# Designing a minibinder against Immunity protein 10

The target is Immunity protein 10 from Actinomycetes, or possibly one domain of it. Its site consists largely of β-strands, bordered by loops and short helical stretches, and mixes nonpolar side chains with acidic ones.

Target sequence: MSYRFVARAVGVEIDPDGYFIEAGVAEGPDGSGFVLLFMCDGAEPDEQDVSLGLDTHCVVTADQGTAYGCVREAVLTDDVLRVSLDPSSLDALRLEDAEIEAVLEAPAEDIARFREVLARVLAYGREDARPVRVAI

Starting binder, a helical protein of 73 residues: SNLDLSFLSPKEKKKFYEIVKIAKEKKYSRKEIIKAVKKAASEGDIDPNKAKVVIAKVRYVVFVVKGLFEAFQ

Computed backbone of the complex, before any changes:
């Protein structure tokens, strides 16, 4: 019912010019293998963004699977990230499982930074598209 | 790595490639590319749901080779 992997790459990127905010975990230390990348725009959504549905977080996977507003729950405890995804987004994400667990094997500093940036990404945009539970 | 744009129709691909060509000629940032894609979606030249995917691809940096321009050299 859930997919579990060990994430040996944990990283963040905040664009200094404000184009995007990203937090990601990947199976391989070089970013290869299974990937969950959480991203959002660096600026508050404007009217065009809202009309186009760009006013939410976004998830990208290894096979370039992509879905917006698709995270239902995110819990990070004991260095295990547990994500519940909207099942209707699985085809777009190119995933078979809506419940994903990533065991983070990375320096504590990198995990702490990931936690901080992931919280920002999941709080982005319209309230009704945010996860119903965030405990990270 | 190369962007997978197979989900776009030939007309939508043509529009996106025109945006990238202008961006290369004028040395526009990824932000200007994203603005142009949003405009194309608002004008009906690219389906809005597909445009969101293109925008995500233009943004994504962590764990991958940078830059739309590198993908279209």
């Amino acid at each position: 019912m859930s997919y579990r992997f060990v994430a040996r790459a944990v990283g963040v990127e905040i664009d200094p010019d404000g184009y995007f905010i990203e937090a990601g975990v990947a199976e391989g230390p070089d970013g290869s293998g299974f990937v969950l990348l959480f991203m959002c725009d660096g600026a508050e959504p404007d009217e065009q963004d809202v009309s186009l549905g760009l006013d939410t977080h976004c998830v990208v996977t290894a096979d370039q699977g992509t879905a917006y507003g698709c995270v239902r729950e995110a819990v990070l405890t004991d260095d295990v990230l547990r994500v519940s995804l909207d099942p209707s987004s699985l085809d777009a994400l190119r995933l078979e499982d809506a419940e994903i667990e990533a065991v983070l094997e990375a320096p504590a500093e990198d995990i702490a930074r990931f936690r901080e940036v992931l919280a920002r990404v999941l709080a982005y945009g319209r309230e009704d598209a945010r996860p119903v539970r965030v405990a990270i | 790595s190369n962007l997978d744009l197979s989900f776009l129709s030939p007309k939508e691909k043509k529009k996106f490639y025109e945006i990238v060509k202008i961006a290369k000629e004028k040395k526009y940032s990824r932000k200007e590319i994203i603005k142009a894609v949003k405009k194309a979606a608002s004008e009906g030249d690219i389906d809005p749901n597909k445009a969101k995917v293109v925008i995500a691809k233009v943004r994504y940096v962590v764990f991958v080779v940078k830059g739309l321009f590198e993908a279209f050299q």

Every structure and every change in binding described here comes from computation rather than measurement. Each mutant is built on the best design so far, called the baseline, and compared with it. Mutations always refer to the binder.

## 1. Mutant A56->R/R59->W

Both positions lie in binder helix 3. A56 grazes target M39, C58, V60, T66 and Y68, while R59 rests on target F20 and M39 and forms a salt bridge with D41.

Here is how this mutant fares: it is predicted to bind far worse. No reliable pose emerges. Crowding at 56 and loss of the salt bridge are both plausible causes.

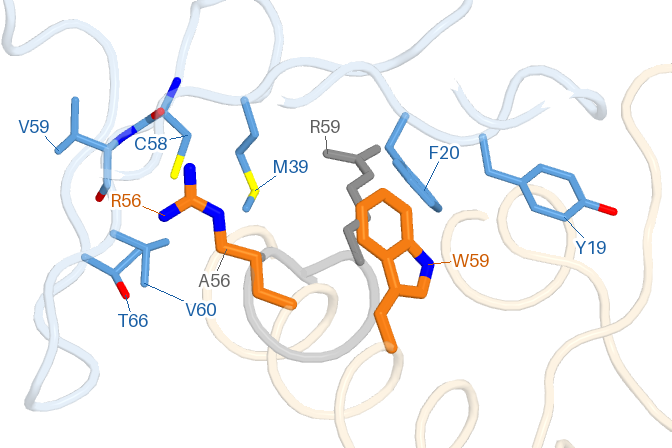
A56->R/R59->W overlaid on the earlier pose near target F20, M39 and C58, with old side chains gray, new ones orange and target residues blue. Each close-up shows one of several predicted models, with close polar atoms joined by dashes; the text counts only contacts that most of the models share.

## 2. Mutant D4->T/K52->F

D4, in the binder's opening loop, makes a backbone hydrogen bond to target Q64. K52, in helix 3, lies against target G53, L54 and Y68, with a backbone hydrogen bond to Y68.

The predicted outcome is a large loss of affinity, again without a dependable pose. A rigid ring may fit poorly where flexible lysine lies, though either mutation could be responsible.

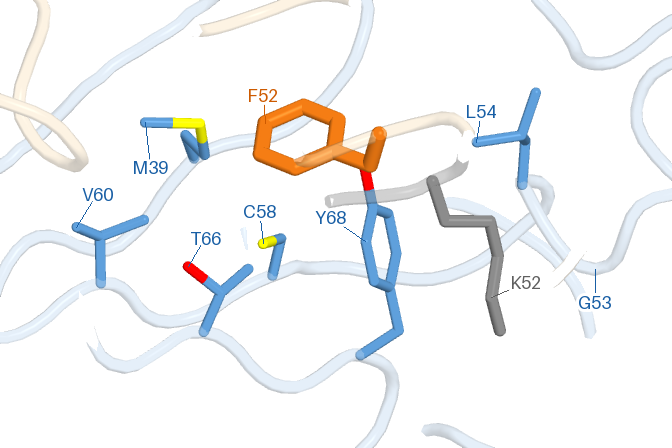
K52->F overlaid on the earlier pose beside target G53, L54 and Y68.

## 3. Mutant L3->V/E70->N

These loop residues sit at opposite ends of the binder. L3 brushes target Q64, and E70 has no lasting contact.

Following these mutations, the target is expected to be bound far better, and this mutant becomes the baseline. Neither new residue adds a contact, but the pose shifts. Binder R30 and K31 gain salt bridges to target E22 and D17, and binder D4 settles against target Q64, while binder K57, V61 and F63 give up some contacts. Removing a negative charge may help against an acidic target, but the local contacts do not explain the gain.

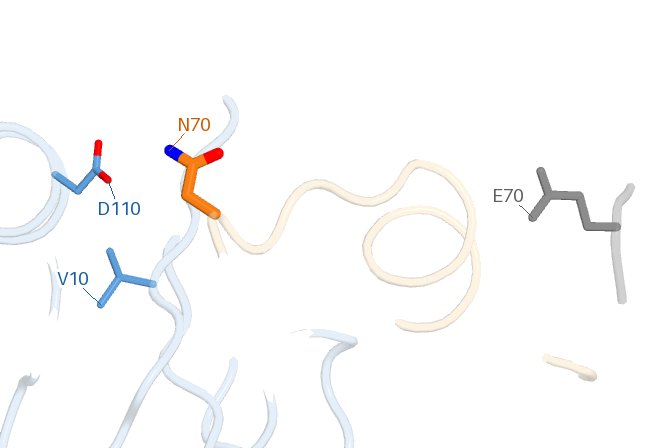
E70->N near target V10 and D110, with the old binder overlaid on the new pose.

## 4. Mutant K57->R/Y60->F

In helix 3, K57 touches target Q64 and hydrogen-bonds to its backbone, close to the like charge of target R94. Y60 lies on target L37, V60, A62 and Q64 and hydrogen-bonds to the A62 backbone.

With this pair, affinity will probably increase, and both mutations are carried forward. R57 keeps lysine's contacts and adds a hydrogen bond to target T66, plausibly through the longer reach of its guanidinium group. F60 loses the hydrogen bond but retains the packing and adds target T61. Binder K31 and I34 also come to rest on target F20.

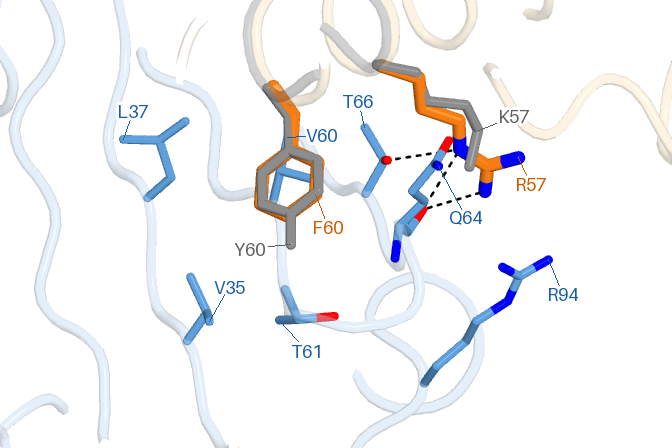
K57->R/Y60->F among target L37, V60, T61, Q64 and T66.

## 5. Mutant R59->W/N70->D

Binder R59 now lies on target F20 and M39, pairs with E22 and hydrogen-bonds to the C40 backbone. Binder N70 now shares a backbone hydrogen bond with target V10.

In terms of predicted binding, this is a large step backward, and no credible pose is found. Tryptophan may be too bulky for this partly acidic spot, while aspartate returns negative charge to position 70. Their effects cannot be separated.

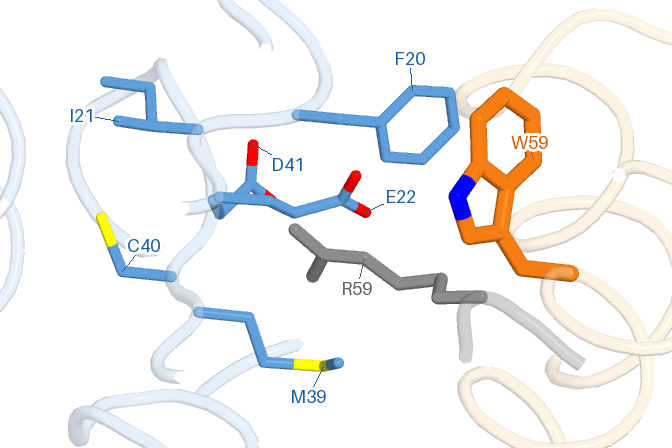
R59->W overlaid on the earlier pose near target F20, E22, M39 and D41.

## 6. Mutant K52->H/R59->L

Binder K52 runs along target G53, L54 and Y68, and binder R59 links target F20, E22, M39 and C40.

This mutant turns out to bind far worse in the model, and in a different pose. H52 hydrogen-bonds to target D41 and Y68 and touches C58, but leaves G53 and L54. L59 retains only target F20. Leucine's inability to hydrogen-bond with nearby acids may contribute, as may the displaced packing at 52.

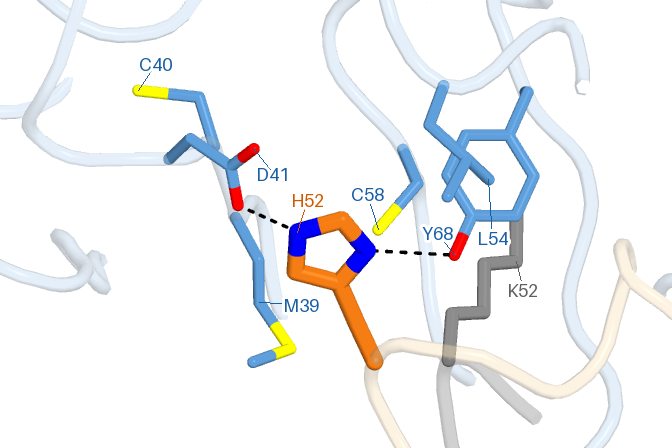
K52->H near target D41, L54, C58 and Y68, with the old binder overlaid on the new pose.

## 7. Mutant V3->Y/A56->I

Binder V3 only skims target Q64, and binder A56 sits against target Y68.

The prediction is a large loss of affinity. Y3 remains peripheral, while I56 touches target C58, T66 and Y68. The pose shifts, and binder R30 loses target F20 and E22. The branched side chain may gain its local contacts by wedging the helix out of place.

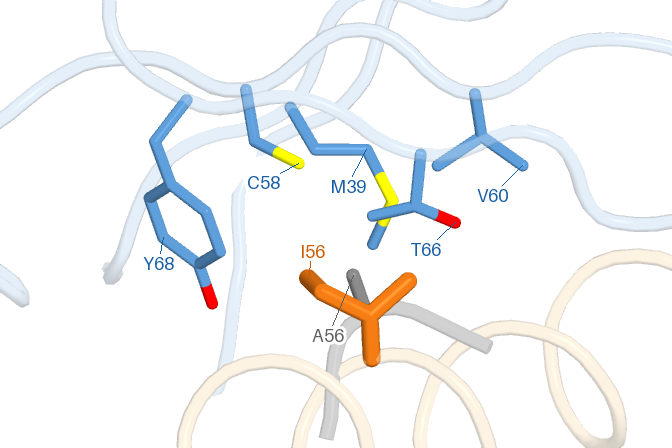
A56->I beside target C58, T66 and Y68.

## 8. Mutant S42->E/A71->N

S42, in binder helix 2, hydrogen-bonds to target Q48. A71, in the binder's tail, touches target P29.

After these mutations, the target should be bound about as well as by the baseline, which stays. E42 keeps the hydrogen bond and adds packing on Q48, and N71 still touches P29. These positions probably lie far enough toward the rim to accept larger polar groups.

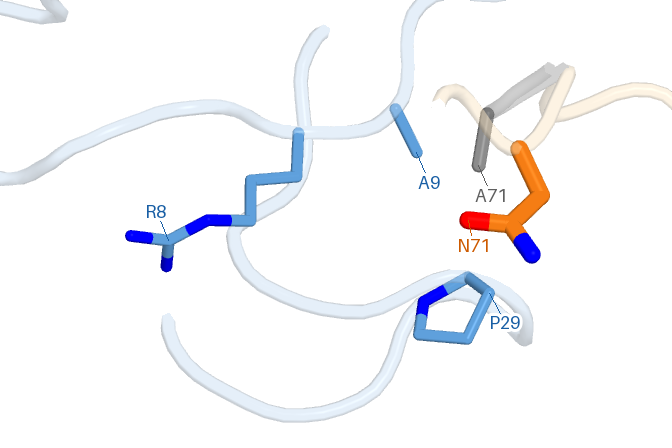
A71->N near target R8, A9 and P29.

## 9. Mutant A56->M/F63->E

Binder A56 meets target Y68. Farther along helix 3, F63 covers target G11, V12, E13, E22 and L37.

Here affinity will probably fall sharply. M56 reaches target M39, C58, V60, T66 and Y68, but E63 holds no stable contact, and binder R30 again loses target F20 and E22. Target E13 and E22 likely repel the new glutamate, and methionine may add crowding.

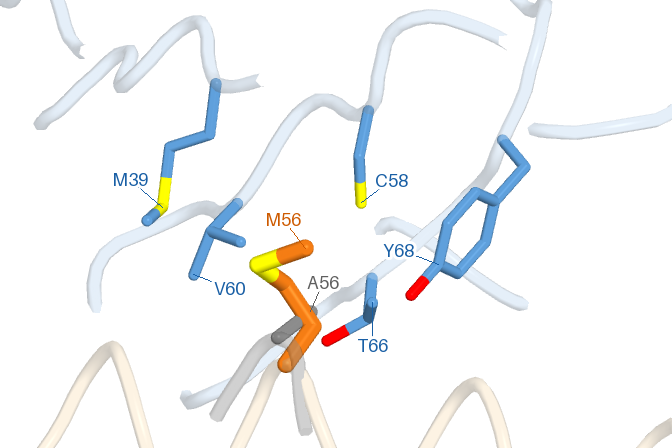
A56->M among target M39, C58, V60, T66 and Y68.

## 10. Mutant K35->I/A56->V

K35, in binder helix 2, makes no regular contact with the target. Binder A56 rests on target Y68.

For computed binding, this is a major setback. I35 stays clear of the target, and V56 adds target T66. Binder R30 loses its salt bridge to target E22, and binder K31 leaves target F20. Even valine may be too large at 56, although the lost charge at 35 could also matter.

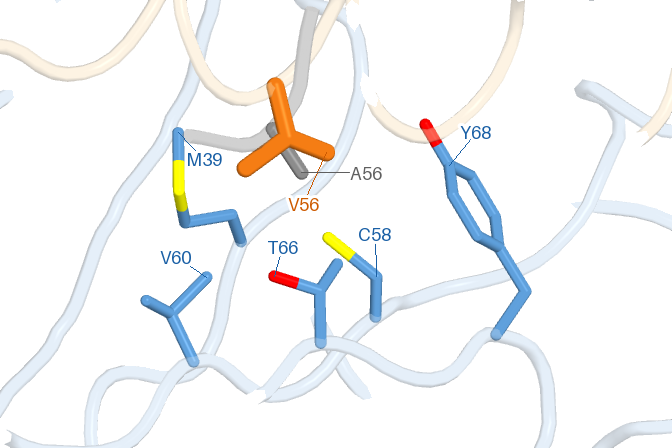
A56->V beside target T66 and Y68.

## 11. Mutant E43->D/F60->Y

E43, in binder helix 2, has no persistent contact. Binder F60 lies on target L37, V60, T61, A62 and Q64.

The verdict on this mutant is that predicted binding is about the same, so the baseline stands. D43 remains off the interface, and Y60 regains the hydrogen bond to the target A62 backbone. Either ring seems to serve, hinting that K57->R contributes more to the gain in mutant 4.

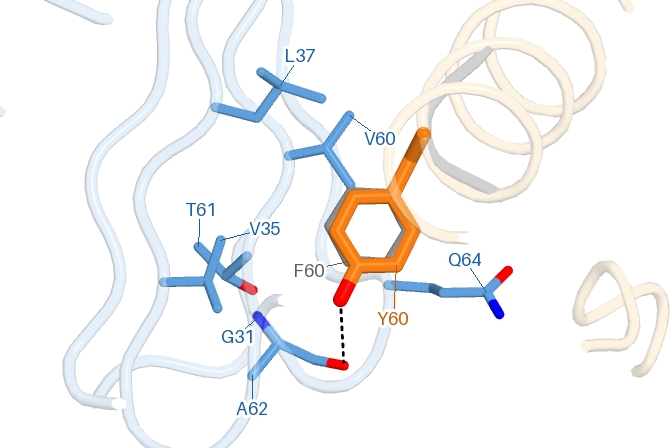
F60->Y near target L37, V60, A62 and Q64.

## 12. Mutant F7->I/R30->K

F7, in the binder's opening loop, makes no steady contact. R30, in helix 2, lies on target F20 and forms a salt bridge with E22.

The predicted outcome is a gain of affinity, and this mutant becomes the baseline. K30 preserves both interactions, and I7 stays off the target. In the tail, binder A71 and F72 gain target A9 and E105, respectively. A subtle change in seating may help, but contacts at the mutated positions offer no explanation.

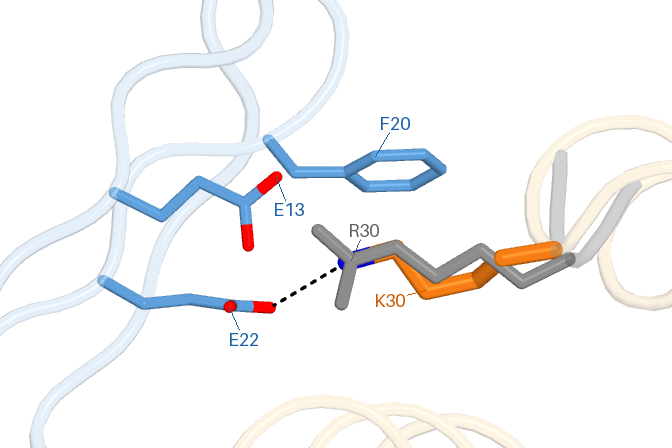
R30->K beside target E13, F20 and E22.

## 13. Mutant S42->E/F60->Y

Binder S42 hydrogen-bonds to target Q48, and binder F60 occupies the patch around target L37 and V60.

Following this pair, the target is predicted to be bound about as well as before, and neither mutation is kept. E42 again adds packing on target Q48, and Y60 again hydrogen-bonds to the target A62 backbone. As in mutants 8 and 11, the extra contacts bring no evident benefit.

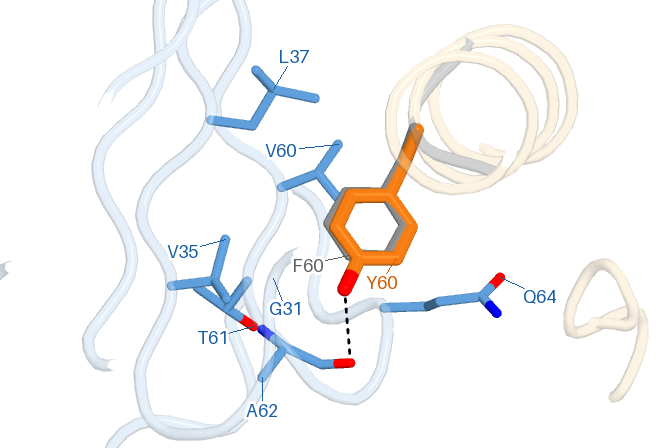
F60->Y among target L37, V60, T61, A62 and Q64.

## 14. Mutant A56->F/F63->Q

Binder A56 touches target Y68, while binder F63 spreads over target G11, V12, E13, E22 and L37.

With these mutations, affinity will probably drop steeply. F56 presses on target M39, C40, C58 and Y68, and Q63 touches only target F20 and E22. Binder K30 and K31 both leave target F20, and K30 loses its salt bridge. Added bulk at 56 and the missing ring at 63 may both unseat the binder.

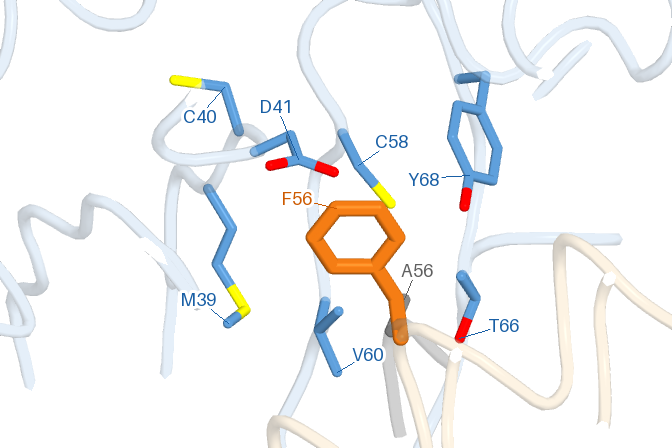
A56->F among target M39, C40, C58 and Y68.

## 15. Mutant P48->A/A71->Q

P48, in binder helix 3, rests on target L52. Binder A71 touches target A9 and P29.

In predicted binding, this is neither a gain nor a loss, and the baseline stays. A48 barely reaches L52, and Q71 hydrogen-bonds to the target V12 backbone. Binder F69 and N70 release target V10, and binder F72 trades target E105 for D110. The tail appears to have more than one comparable arrangement.

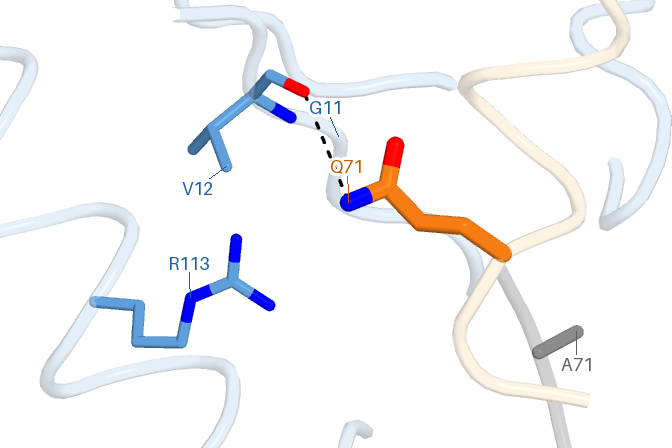
A71->Q near target G11, V12 and R113, with the old binder overlaid on the new pose.

## 16. Mutant S6->W/K31->I

S6, in the binder's opening loop, grazes target R94. K31, in helix 2, lies on target Y19 and F20 and hydrogen-bonds to Y19.

This mutant comes out binding far worse in the model. W6 finds no steady contact. I31 keeps both aromatic neighbors without the hydrogen bond, but binder I34 and R59 lose target F20. Isoleucine's branching may disturb this cluster, or tryptophan may act indirectly.

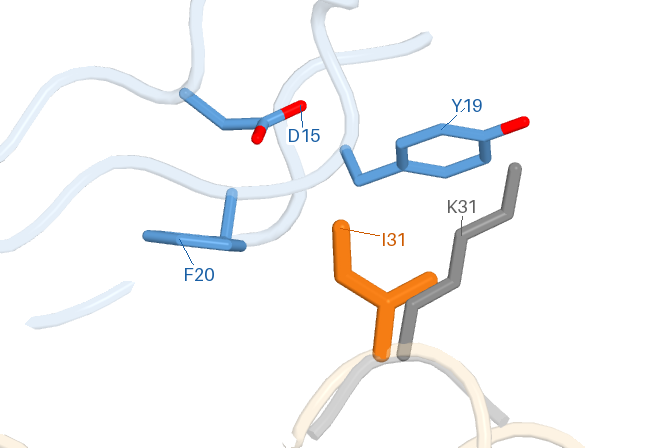
K31->I near target D15, Y19 and F20.

## 17. Mutant A56->D/N70->E

Binder A56 sits against target Y68, and binder N70 pairs its backbone with that of target V10.

The computed outcome is a large loss of affinity. D56 hydrogen-bonds to target Y68 and touches M39, C58 and T66, while E70 detaches. Binder K31 and I34 lose target F20. Burying a carboxylate at 56 is probably costly, and an acid at 70 may compound the problem.

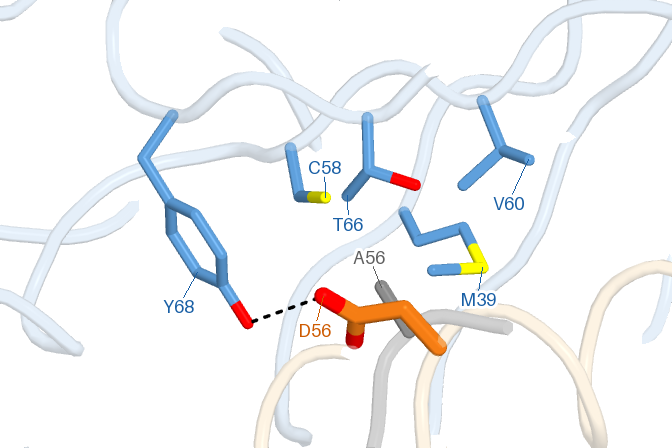
A56->D among target M39, C58, T66 and Y68.

## 18. Mutant K31->M/R59->H

Binder K31 lies on target Y19 and F20, hydrogen-bonding to Y19. Binder R59 rests on target F20 and M39, forms salt bridges with E22 and D41, and hydrogen-bonds to the I21 and C40 backbones.

After these mutations, the target is expected to be bound about as well as by the baseline, which is retained. M31 keeps the aromatic packing, so lysine's charge and hydrogen bond seem dispensable. H59 keeps target F20 and M39 and hydrogen-bonds to E22. Position 59 may therefore need a well-fitting hydrogen-bond donor more than it needs salt bridges.

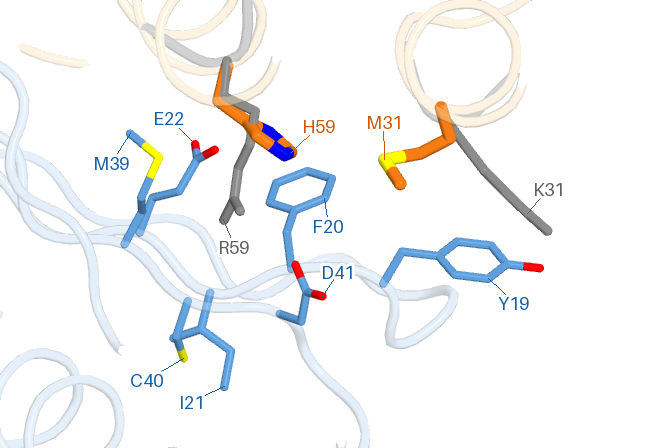
K31->M/R59->H near target Y19, F20, E22, M39 and D41.

## What the target wants from a binder

The best design is mutant 12, carrying L3->V/F7->I/R30->K/K57->R/Y60->F/E70->N. It is predicted to bind far better than the starting binder, with a confidently modelled interface.

Final sequence: SNVDLSILSPKEKKKFYEIVKIAKEKKYSKKEIIKAVKKAASEGDIDPNKAKVVIARVRFVVFVVKGLFNAFQ

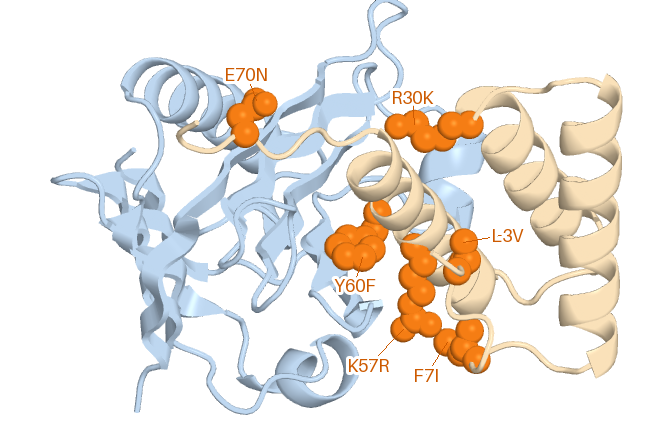
The final complex, with the target pale blue, the binder pale orange and side chains that differ from the start as orange spheres.

Binder helix 3 carries the center of the interface. The predictions favor lysine at 52 along target L54 and Y68, alanine at 56, and arginine at 57 reaching target Q64 and T66. Position 59 suits arginine, or histidine alongside M31, between target F20, E22 and M39. Position 60 accepts phenylalanine or tyrosine over target L37 and V60, and 63 favors phenylalanine across the neighboring strands.

Helix 2 supports this core with a positive residue at 30 facing target E22 and an unbranched side chain at 31 on target Y19 and F20. Binder K38, paired with target D49, and F69, lying over target A9, V10 and V25, also contribute contacts but are never varied. Positions 42, 43, 48 and 71 tolerate the substitutions tried.

Above all, the predictions discourage enlarging position 56: every replacement tried there appears in a mutant with far worse computed binding, even when it adds contacts. They also disfavor rings at 52, tryptophan or leucine at 59, polar residues at 63 and acids at 70. Because all mutations come in pairs, these preferences remain inferences, strongest where a pattern recurs with different partners.